# Reading a nanobody interface with an EAD1-containing protein

The target, an effector-associated domain EAD1-containing protein from Pseudomonadota (possibly one domain of it): MPPQDPWAALESALIEVYPFGPRDQEIWSRAGGDLSRLEFHSTGQAAWHSALRKLKQGGGGRSITFAALLKTALEDFSNHPILAAIQAP

The starting binder, a nanobody: QVKLEESGGGLVQAGGSLRLSCAASGSTFSIVFMGWFRQAPGKEREFVADIRWGTGRTYYADSVKGRFTIYRDNYKNTVYLQMNSLKPEDTAVYYCNAGDGTTYKQYWGQGTQVTVSS

The predicted pose of the binder on its target:
Amino acid sequence: MPPQDPWAALESALIEVYPFGPRDQEIWSRAGGDLSRLEFHSTGQAAWHSALRKLKQGGGGRSITFAALLKTALEDFSNHPILAAIQAP
Amino acid sequence: QVKLEESGGGLVQAGGSLRLSCAASGSTFSIVFMGWFRQAPGKEREFVADIRWGTGRTYYADSVKGRFTIYRDNYKNTVYLQMNSLKPEDTAVYYCNAGDGTTYKQYWGQGTQVTVSS
């Protein structure tokens, strides 16, 4: 069953697998984003929350979308139960 | 549990080279990526480079592109970082990290010191 709030599910899973935030493992850039468009935060949790809020508003880089970020994370963690269940809004 | 062991650090003059190694051991983990971060005193840990195990694709921080090369041993759970044209600002503790596709967690080594003198 897909999560009812795909943004909350994505945020929670990304914090788990990329604890340093959107810079972790170059995930944001690999998904088509631009790290220079993101605000600095001292924790990965705060950085992810801020980054996903910006993404929801259409920001964060030229090519990044919810679907692109999810796809990129699944390339790293293809069998993650939460990521695999998420459907793009 | 996965253990990561770094080696190859040391003291080198500016313009010199070092090669770091990181060997992964542990029973049943499935490598997704292995890579390197570094941390200078009083600074945040920063990404250096990694390699995706399935595709072999590599990623580098802008500050090291063209100077550092990451590669893996196809027969071992080992990743290497060749560091050329070293600068004093490369001085840091270098930490190996790896992503595990079974636990969905990242693992870290204890670190190896690299010191680049001017």
């Amino acid at each position: 069953m897909p999560p009812q709030d795909p943004w909350a599910a994505l945020e929670s899973a990304l914090i788990e697998v990329y604890p340093f935030g959107p810079r972790d493992q170059e995930i944001w850039s690999r998904a088509g984003g631009d790290l220079s468009r993101l605000e600095f935060h001292s924790t990965g949790q705060a950085a992810w929350h801020s980054a996903l809020r910006k993404l929801k508003q259409g920001g964060g880089g030229r090519s990044i979308t919810f679907a692109a970020l999810l796809k990129t994370a699944l390339e790293d963690f293809s069998n993650h139960p939460i990521l695999a269940a998420i459907q793009a809004p | 549990q996965v253990k990561l062991e770094e080696s190859g650090g040391g003291l080198v003059q500016a313009g010199g080279s070092l090669r770091l190694s990181c060997a992964a051991s542990g029973s049943t983990f499935s490598i997704v990526f292995m890579g390197w971060f570094r941390q200078a005193p009083g600074k945040e840990r920063e990404f250096v480079a990694d390699i995706r195990w399935g595709t072999g694709r590599t990623y580098y921080a802008d500050s090291v592109k063209g100077r550092f090369t990451i590669y893996r041993d196809n027969y071992k759970n080992t990743v290497y970082l060749q560091m050329n044209s070293l600068k004093p600002e490369d001085t840091a503790v270098y930490y190996c990290n790896a992503g595990d596709g079974t636990t969905y967690k990242q693992y870290w080594g204890q670190g190896t010191q690299v010191t680049v003198s001017s």

The target site combines helical residues, including Val17, Arg30, Glu75 and Asp76, with two loop regions. One presents Phe20, Asp24, Gln25 and Glu26, and the other runs from Phe77 to His80.

Numbering is sequential along each chain, not an antibody scheme. All structures and mutation effects here come from computer prediction, not from measurement. Mutations are always in the binder, and each mutant is compared with the template, the best design so far.

## CDR1 and CDR3 around target Gln25 and Phe77

Binder Phe33 rests against target Gln25 and Phe77, Gln106 hydrogen-bonds to target Asp24, Gln25 and the Val17 backbone, and Gly54 and Gly99 make no lasting contact. What does Phe33Leu + Gly54Lys + Gly99Arg + Gln106Arg do?

Result: Predicted affinity rises, and this mutant becomes the template. Arg106 forms a salt bridge with target Asp24 and lies against Phe20, while Arg99 hydrogen-bonds to the target's Val17 backbone and meets Phe77. Both arginines bond to target Gln25. Leu33 touches target Asp76, and Lys54 stays free. Long, positive side chains probably suit this acidic, polar patch, though no mutation can be credited alone.

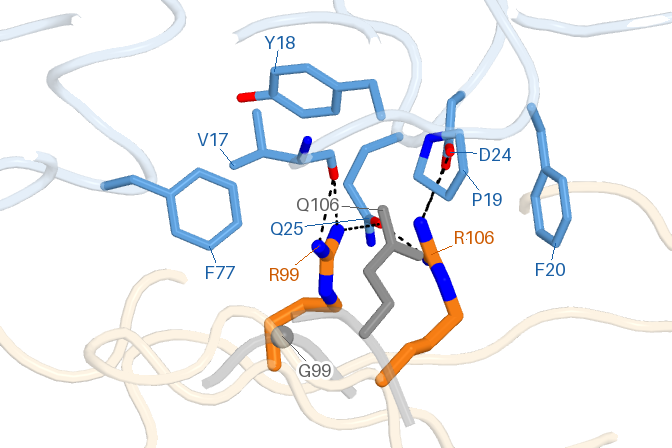
Gln106Arg and Gly99Arg, with old side chains gray, new ones orange, and target residues including Val17, Asp24, Gln25 and Phe77 blue. Each close-up shows one of several predicted models, with close polar atoms joined by dashes; the description keeps to bonds found in a majority of the models.

What follows from Leu33Tyr + Arg99Ser + Tyr104Phe, where Leu33 touches target Asp76, Arg99 spans target Val17, Gln25 and Phe77, and Tyr104 covers target Glu16, Val17, Phe77 and His80?

Result: The calculation disfavors the mutant, so the template stays. The binder shifts, with Tyr33 reaching target Val17 and Gln25, and Phe104 moving toward target Asn79 and Pro81. Ser99 seems too short to replace the arginine's hydrogen bonds.

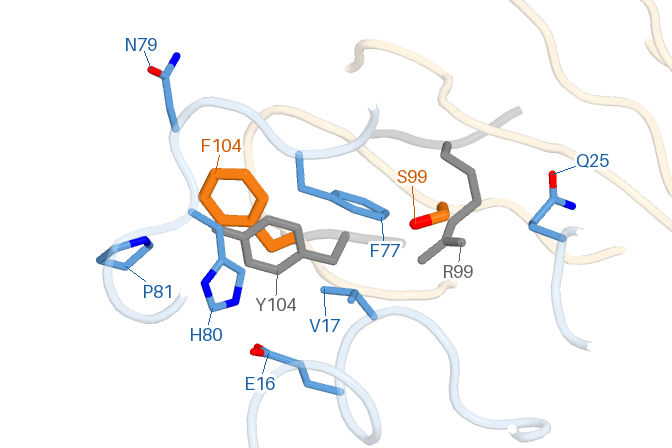
Tyr104Phe and Arg99Ser near target Val17, Gln25, Phe77 and His80.

Binder Val32, in CDR1, sits against target Phe77. How does Val32Gly fare?

Result: Predicted affinity falls sharply, and no reliable binding arrangement emerges. Lost hydrophobic contact or a looser loop may be responsible in this template.

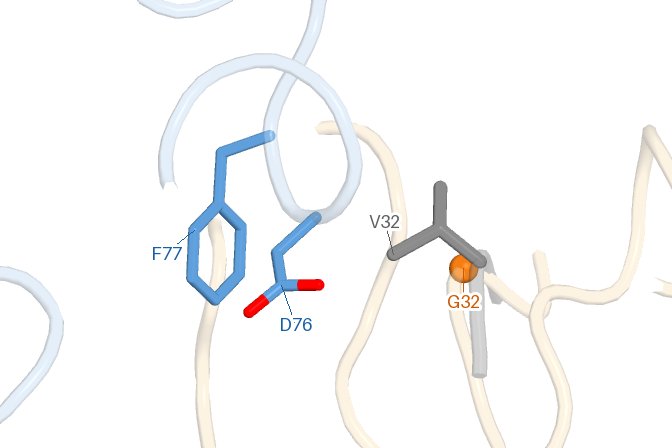
Val32Gly beside target Asp76 and Phe77.

What about Val32Gly + Arg57Lys + Tyr104Gly, given that Val32 meets target Phe77, Arg57 in CDR2 pairs with target Glu75, and Tyr104 covers target Glu16, Val17, Phe77 and His80?

Result: The combination is expected to enhance affinity and becomes the template. Both glycines only graze the target. Lys57 keeps the salt bridge and lies against target Glu75, despite the nearby positive charge of target Lys71. Binder Leu33 gains contact with target Gln25, and binder Arg52 settles against target Glu75 and Asp76. Removing bulk may let these neighbors fit closer. The effect of Val32Gly evidently depends on its company.

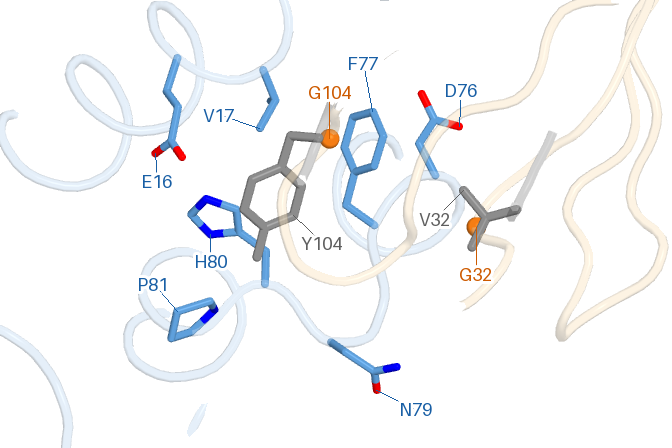
Tyr104Gly and Val32Gly with target Val17, Asp76, Phe77 and His80.

## The binder loops facing target Asp24 and Asn79

Binder Asp50 hydrogen-bonds to target Gln25, Lys57 pairs with target Glu75, Thr102 touches target Asn79, and Arg106 engages target Asp24 and Gln25. What happens with Asp50Asn + Lys57His + Thr102Val + Arg106Gly?

Result: The mutant is strongly disfavored by the calculation. Asn50 and Val102 preserve their predecessors' contacts, but His57 and Gly106 let go of the target. Losing the salt bridges at these positions is a plausible cause, even though binder Arg99 takes over target Asp24.

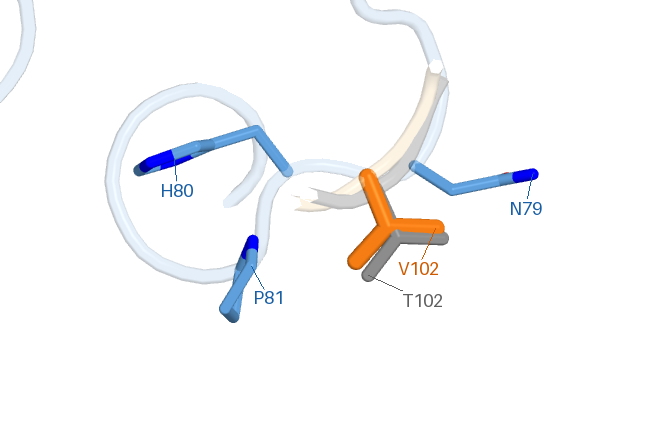
Thr102Val next to target Asn79, His80 and Pro81.

How does Gly32Val + Lys54Gly + Gly104Tyr + Arg106Met compare, restoring starting residues at three positions that hardly reach the target and replacing the partner of target Asp24 and Gln25?

Result: Predicted affinity falls steeply, and the binder cannot be placed with confidence. Val32 and Tyr104 are compatible with an earlier template, so suspicion rests on Met106, which is long but uncharged.

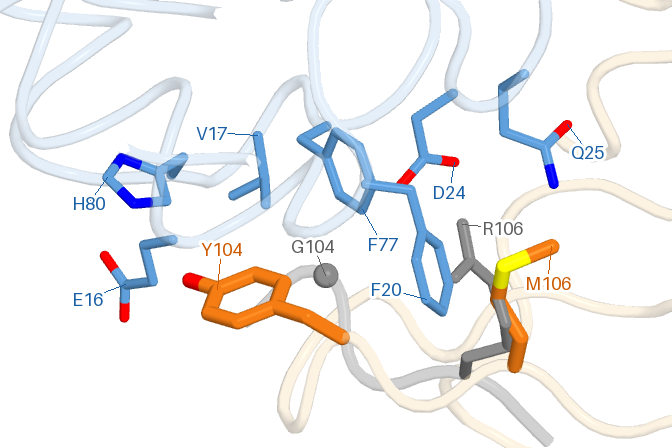
Gly104Tyr and Arg106Met among target Val17, Phe20, Asp24, Gln25 and Phe77.

With binder Asp50 bonded to target Gln25, Thr102 against target Asn79, and Arg106 at target Asp24 and Gln25, what is the effect of Asp50Gln + Thr102His + Arg106Ala?

Result: It is expected to reduce affinity greatly. There is no dependable structure to inspect, but alanine cannot supply the arginine's salt bridge, which may contribute.

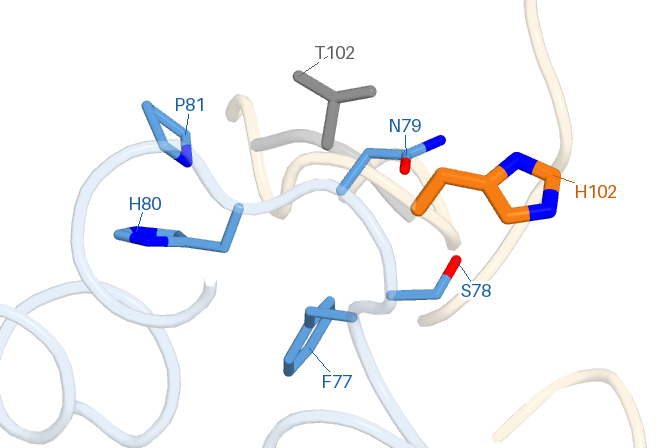
Thr102His beside the target stretch from Phe77 to Pro81.

Binder Gly32 grazes target Glu75 and Asp76, Asn97 grazes target Gln25, Thr102 meets target Asn79, and Arg106 holds target Asp24 and Gln25. Where does Gly32Lys + Asn97Ser + Thr102Asn + Arg106Lys land?

Result: The calculation heavily disfavors it and leaves its placement uncertain. Lys106 keeps the charge without arginine's broad hydrogen-bonding group, although the other mutations could equally be at fault.

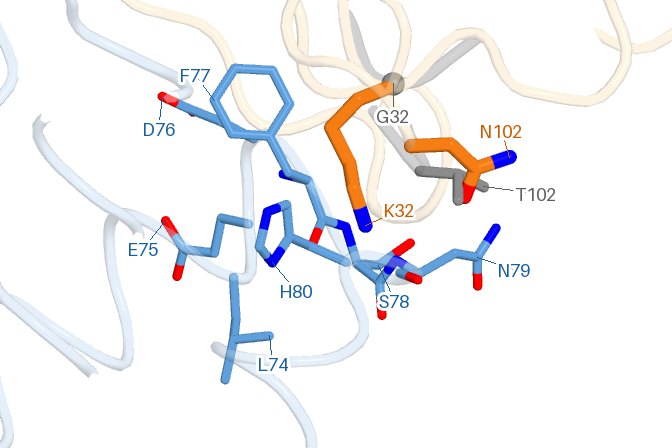
Thr102Asn and Gly32Lys, overlaid on the template's pose, near target Glu75, Asp76 and Asn79.

Binder Leu33 touches target Gln25 and Asp76, and Arg99 spans target Val17, Gln25 and Phe77. Gly101 bonds backbone to backbone with target Ser78 and Asn79, while Arg106 pairs with target Asp24. What does Leu33Trp + Arg99Lys + Gly101Asn + Arg106Tyr bring?

Result: Predicted affinity drops a long way, with no trustworthy model of the contacts. Replacing both arginines while adding large rings may disrupt the polar network around target Gln25.

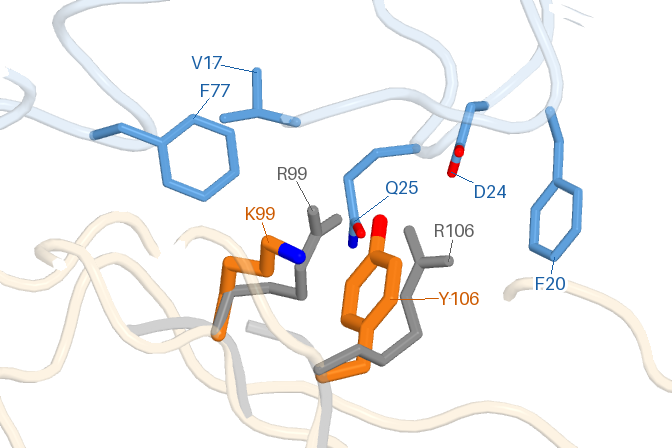
Arg106Tyr and Arg99Lys, overlaid on the template's pose, with target Val17, Phe20, Asp24 and Gln25.

## Along the target stretch from Glu75 to His80

How does Gly32Lys + Arg52His + Gly101Tyr fare, when Gly32 skims target Glu75 and Asp76, Arg52 forms a salt bridge with target Asp76, and Gly101 bonds to the target backbone at Ser78 and Asn79?

Result: A large loss of affinity is expected, and the binding geometry is unresolved. Bulky replacements for the glycines could crowd this stretch, and histidine is unlikely to maintain the salt bridge.

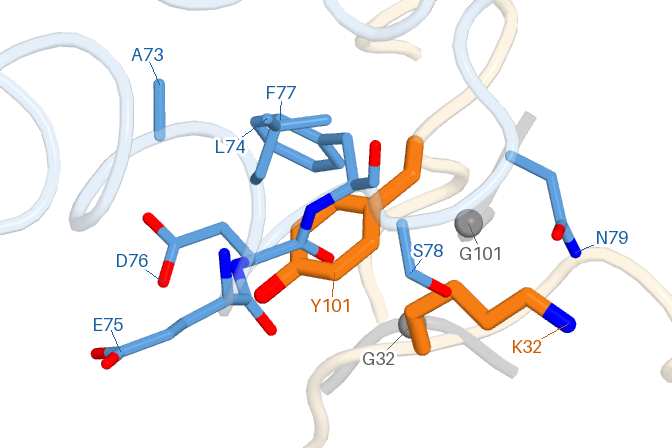
Gly101Tyr and Gly32Lys, overlaid on the template's pose, along target Ala73 to Asn79.

Binder Asp50 bonds to target Gln25, Gly101 to the target's Ser78 and Asn79 backbone, and Thr102 leans on target Asn79. What comes of Asp50Tyr + Gly101His + Thr102Leu?

Result: The mutant is strongly disfavored by the calculation, which finds no convincing complex. All three side chains grow, so crowding is possible, but no contacts are available to confirm it.

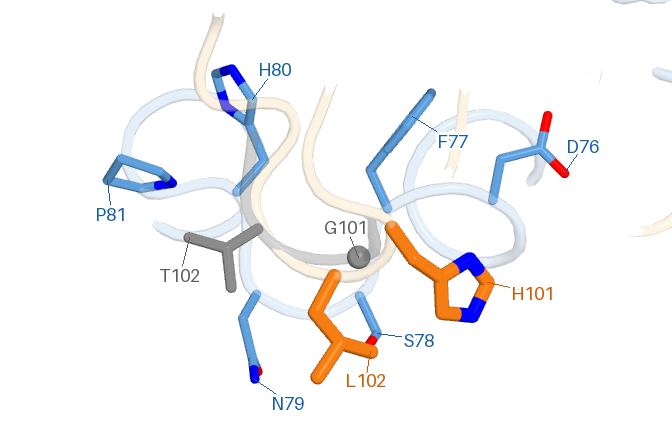
Gly101His and Thr102Leu along target Asp76 to Pro81.

What does Gly101Ala do, adding a methyl group where the binder backbone pairs with target Ser78 and Asn79?

Result: Predicted affinity rises, and Ala101 joins the template. The backbone bonds persist and extend to target His80, while the alanine rests on target Asn79. A methyl probably adds packing and steadies CDR3 without disturbing the pairing.

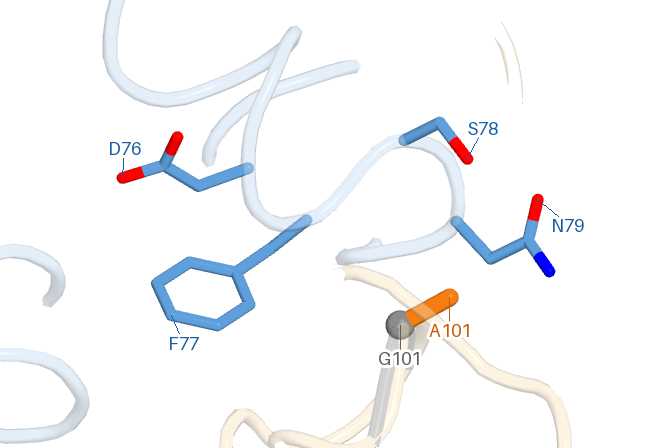
Gly101Ala beside target Asp76, Phe77, Ser78 and Asn79.

## The CDRs between target Val17 and Asn79

Binder Arg99 hydrogen-bonds to target Gln25 and the Val17 backbone and lies against Phe77. What is the effect of Arg99Gly?

Result: This single mutation is expected to reduce affinity severely. Gly99 only brushes target Phe77, and binder Leu33 and Asp50 also lose hold of target Gln25. New packing elsewhere does not compensate, which suggests that the arginine both links the two target regions and organizes its neighbors.

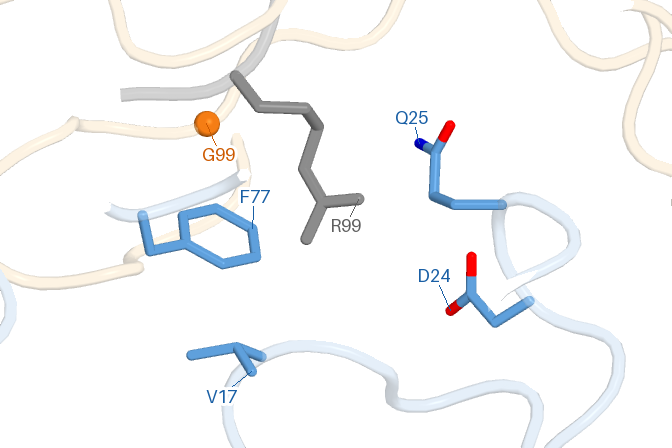
Arg99Gly with target Val17, Asp24, Gln25 and Phe77.

Binder Arg52 pairs with target Asp76 close to target Arg30, Asn97 skims target Gln25, and Ala101 follows the target backbone from Ser78 to His80. How does Arg52Gln + Asn97Arg + Ala101Ile compare?

Result: Predicted affinity is about unchanged, and the template is kept. Gln52 hydrogen-bonds to target Asp76, giving up the salt bridge but avoiding the like charge of target Arg30. Ile101 adds contact with target Phe77 but retains backbone bonding only to Asn79, and Arg97 remains marginal. Gains and losses may cancel.

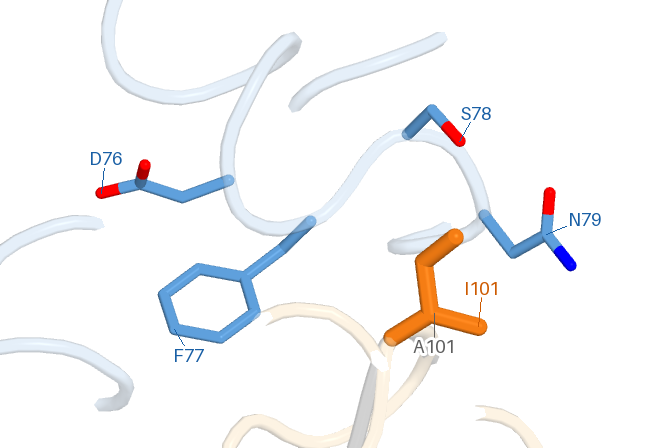
Ala101Ile near target Phe77, Ser78 and Asn79.

What happens with Arg52Ala + Gly104Ala + Arg106Trp, where Arg52 pairs with target Asp76, Gly104 grazes target Val17 and Phe77, and Arg106 meets target Phe20 and Asp24?

Result: The calculation disfavors it by a wide margin and yields no secure placement. Removing salt bridges on both sides of the site is a likely reason.

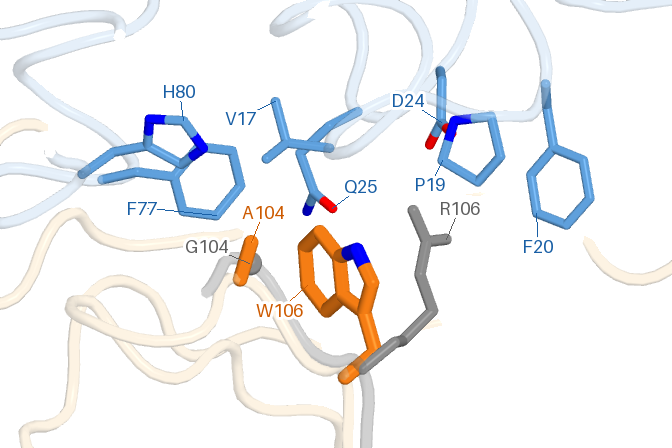
Arg106Trp and Gly104Ala, overlaid on the template's pose, with target Val17, Phe20, Asp24 and Phe77.

Binder Gly32 scarcely reaches target Glu75 and Asp76. What does Gly32Ser change?

Result: Predicted affinity falls. Ser32 gains a hydrogen bond to the target's Asp76 backbone, but binder Leu33 loses its packing against target Gln25, as does binder Arg52 against target Glu75 and Asp76. The new bond apparently comes at the expense of the neighbors' fit.

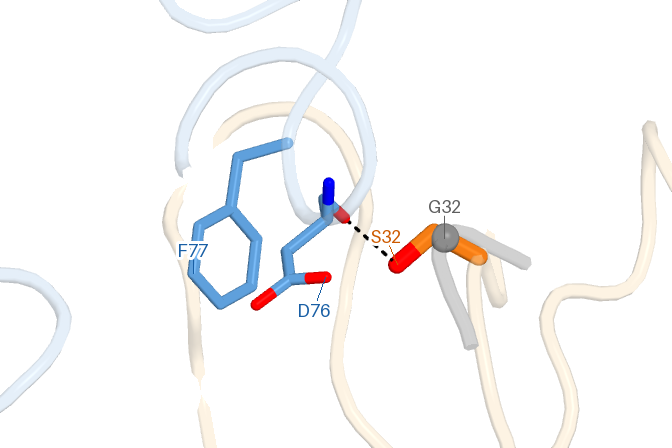
Gly32Ser beside target Asp76 and Phe77.

Binder Ala101 rests on target Asn79 and bonds to the backbone from Ser78 to His80. How does Ala101Ser fare?

Result: The calculation shows no clear preference, so alanine stays. Ser101 adds a hydrogen bond to target Asn79 and keeps backbone bonds to Asn79 and His80, but not Ser78, in what seems an even trade.

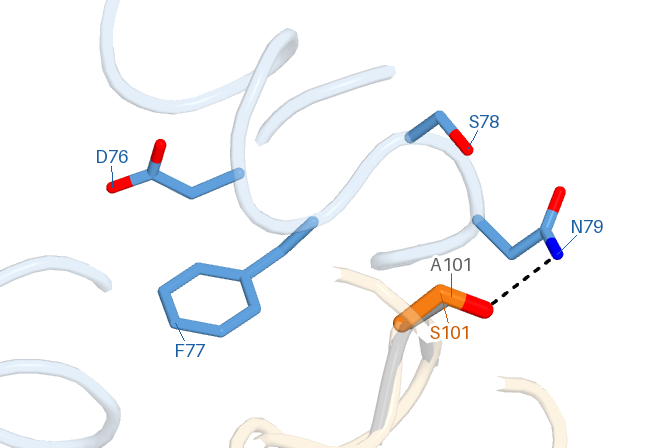
Ala101Ser with target Phe77, Ser78 and Asn79.

## The interface as a whole

The best design carries Val32Gly + Phe33Leu + Gly54Lys + Arg57Lys + Gly99Arg + Gly101Ala + Tyr104Gly + Gln106Arg. The calculation strongly favors it over the start and models its interface with confidence.

Its sequence: QVKLEESGGGLVQAGGSLRLSCAASGSTFSIGLMGWFRQAPGKEREFVADIRWKTGKTYYADSVKGRFTIYRDNYKNTVYLQMNSLKPEDTAVYYCNARDATTGKRYWGQGTQVTVSS

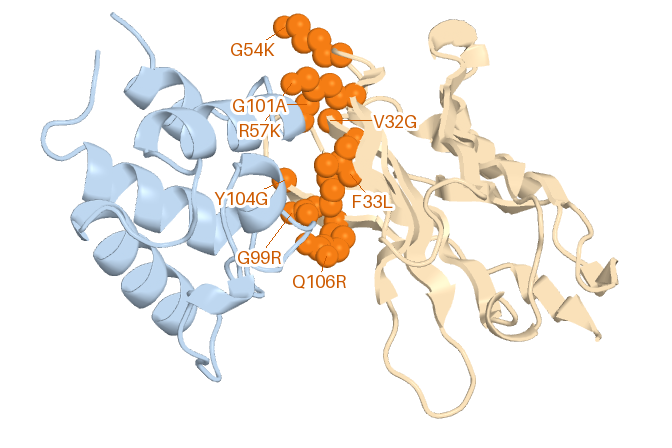
The whole final complex, with the target pale blue, the binder pale orange, and side chains that differ from the start as orange spheres.

The predictions favor arginine at binder positions 99 and 106, the first linking target Val17, Gln25 and Phe77, the second meeting target Phe20 and Asp24. A single mutation supports Arg99. The case for Arg106 is indirect: every mutant replacing it is strongly disfavored, but each carries other mutations.

At binder position 101, they favor alanine, or about equally serine, with its backbone paired to the target loop around Asn79. Isoleucine is tolerated in one combination. In CDR2, Asp50 bonds to target Gln25, Lys57 pairs with target Glu75, and Arg52 pairs with target Asp76, although glutamine may serve there. Binder Leu33, Phe47 and Tyr59 supply hydrophobic and aromatic packing around target Gln25, Glu26 and Arg30.

Glycines at binder positions 32 and 104 are favored as a set with Lys57. The predictions argue against introducing Gly32 alone, changing it to serine once that set is in place, giving up either CDR3 arginine, or adding several bulky side chains at once along the target's Glu75 to His80 stretch.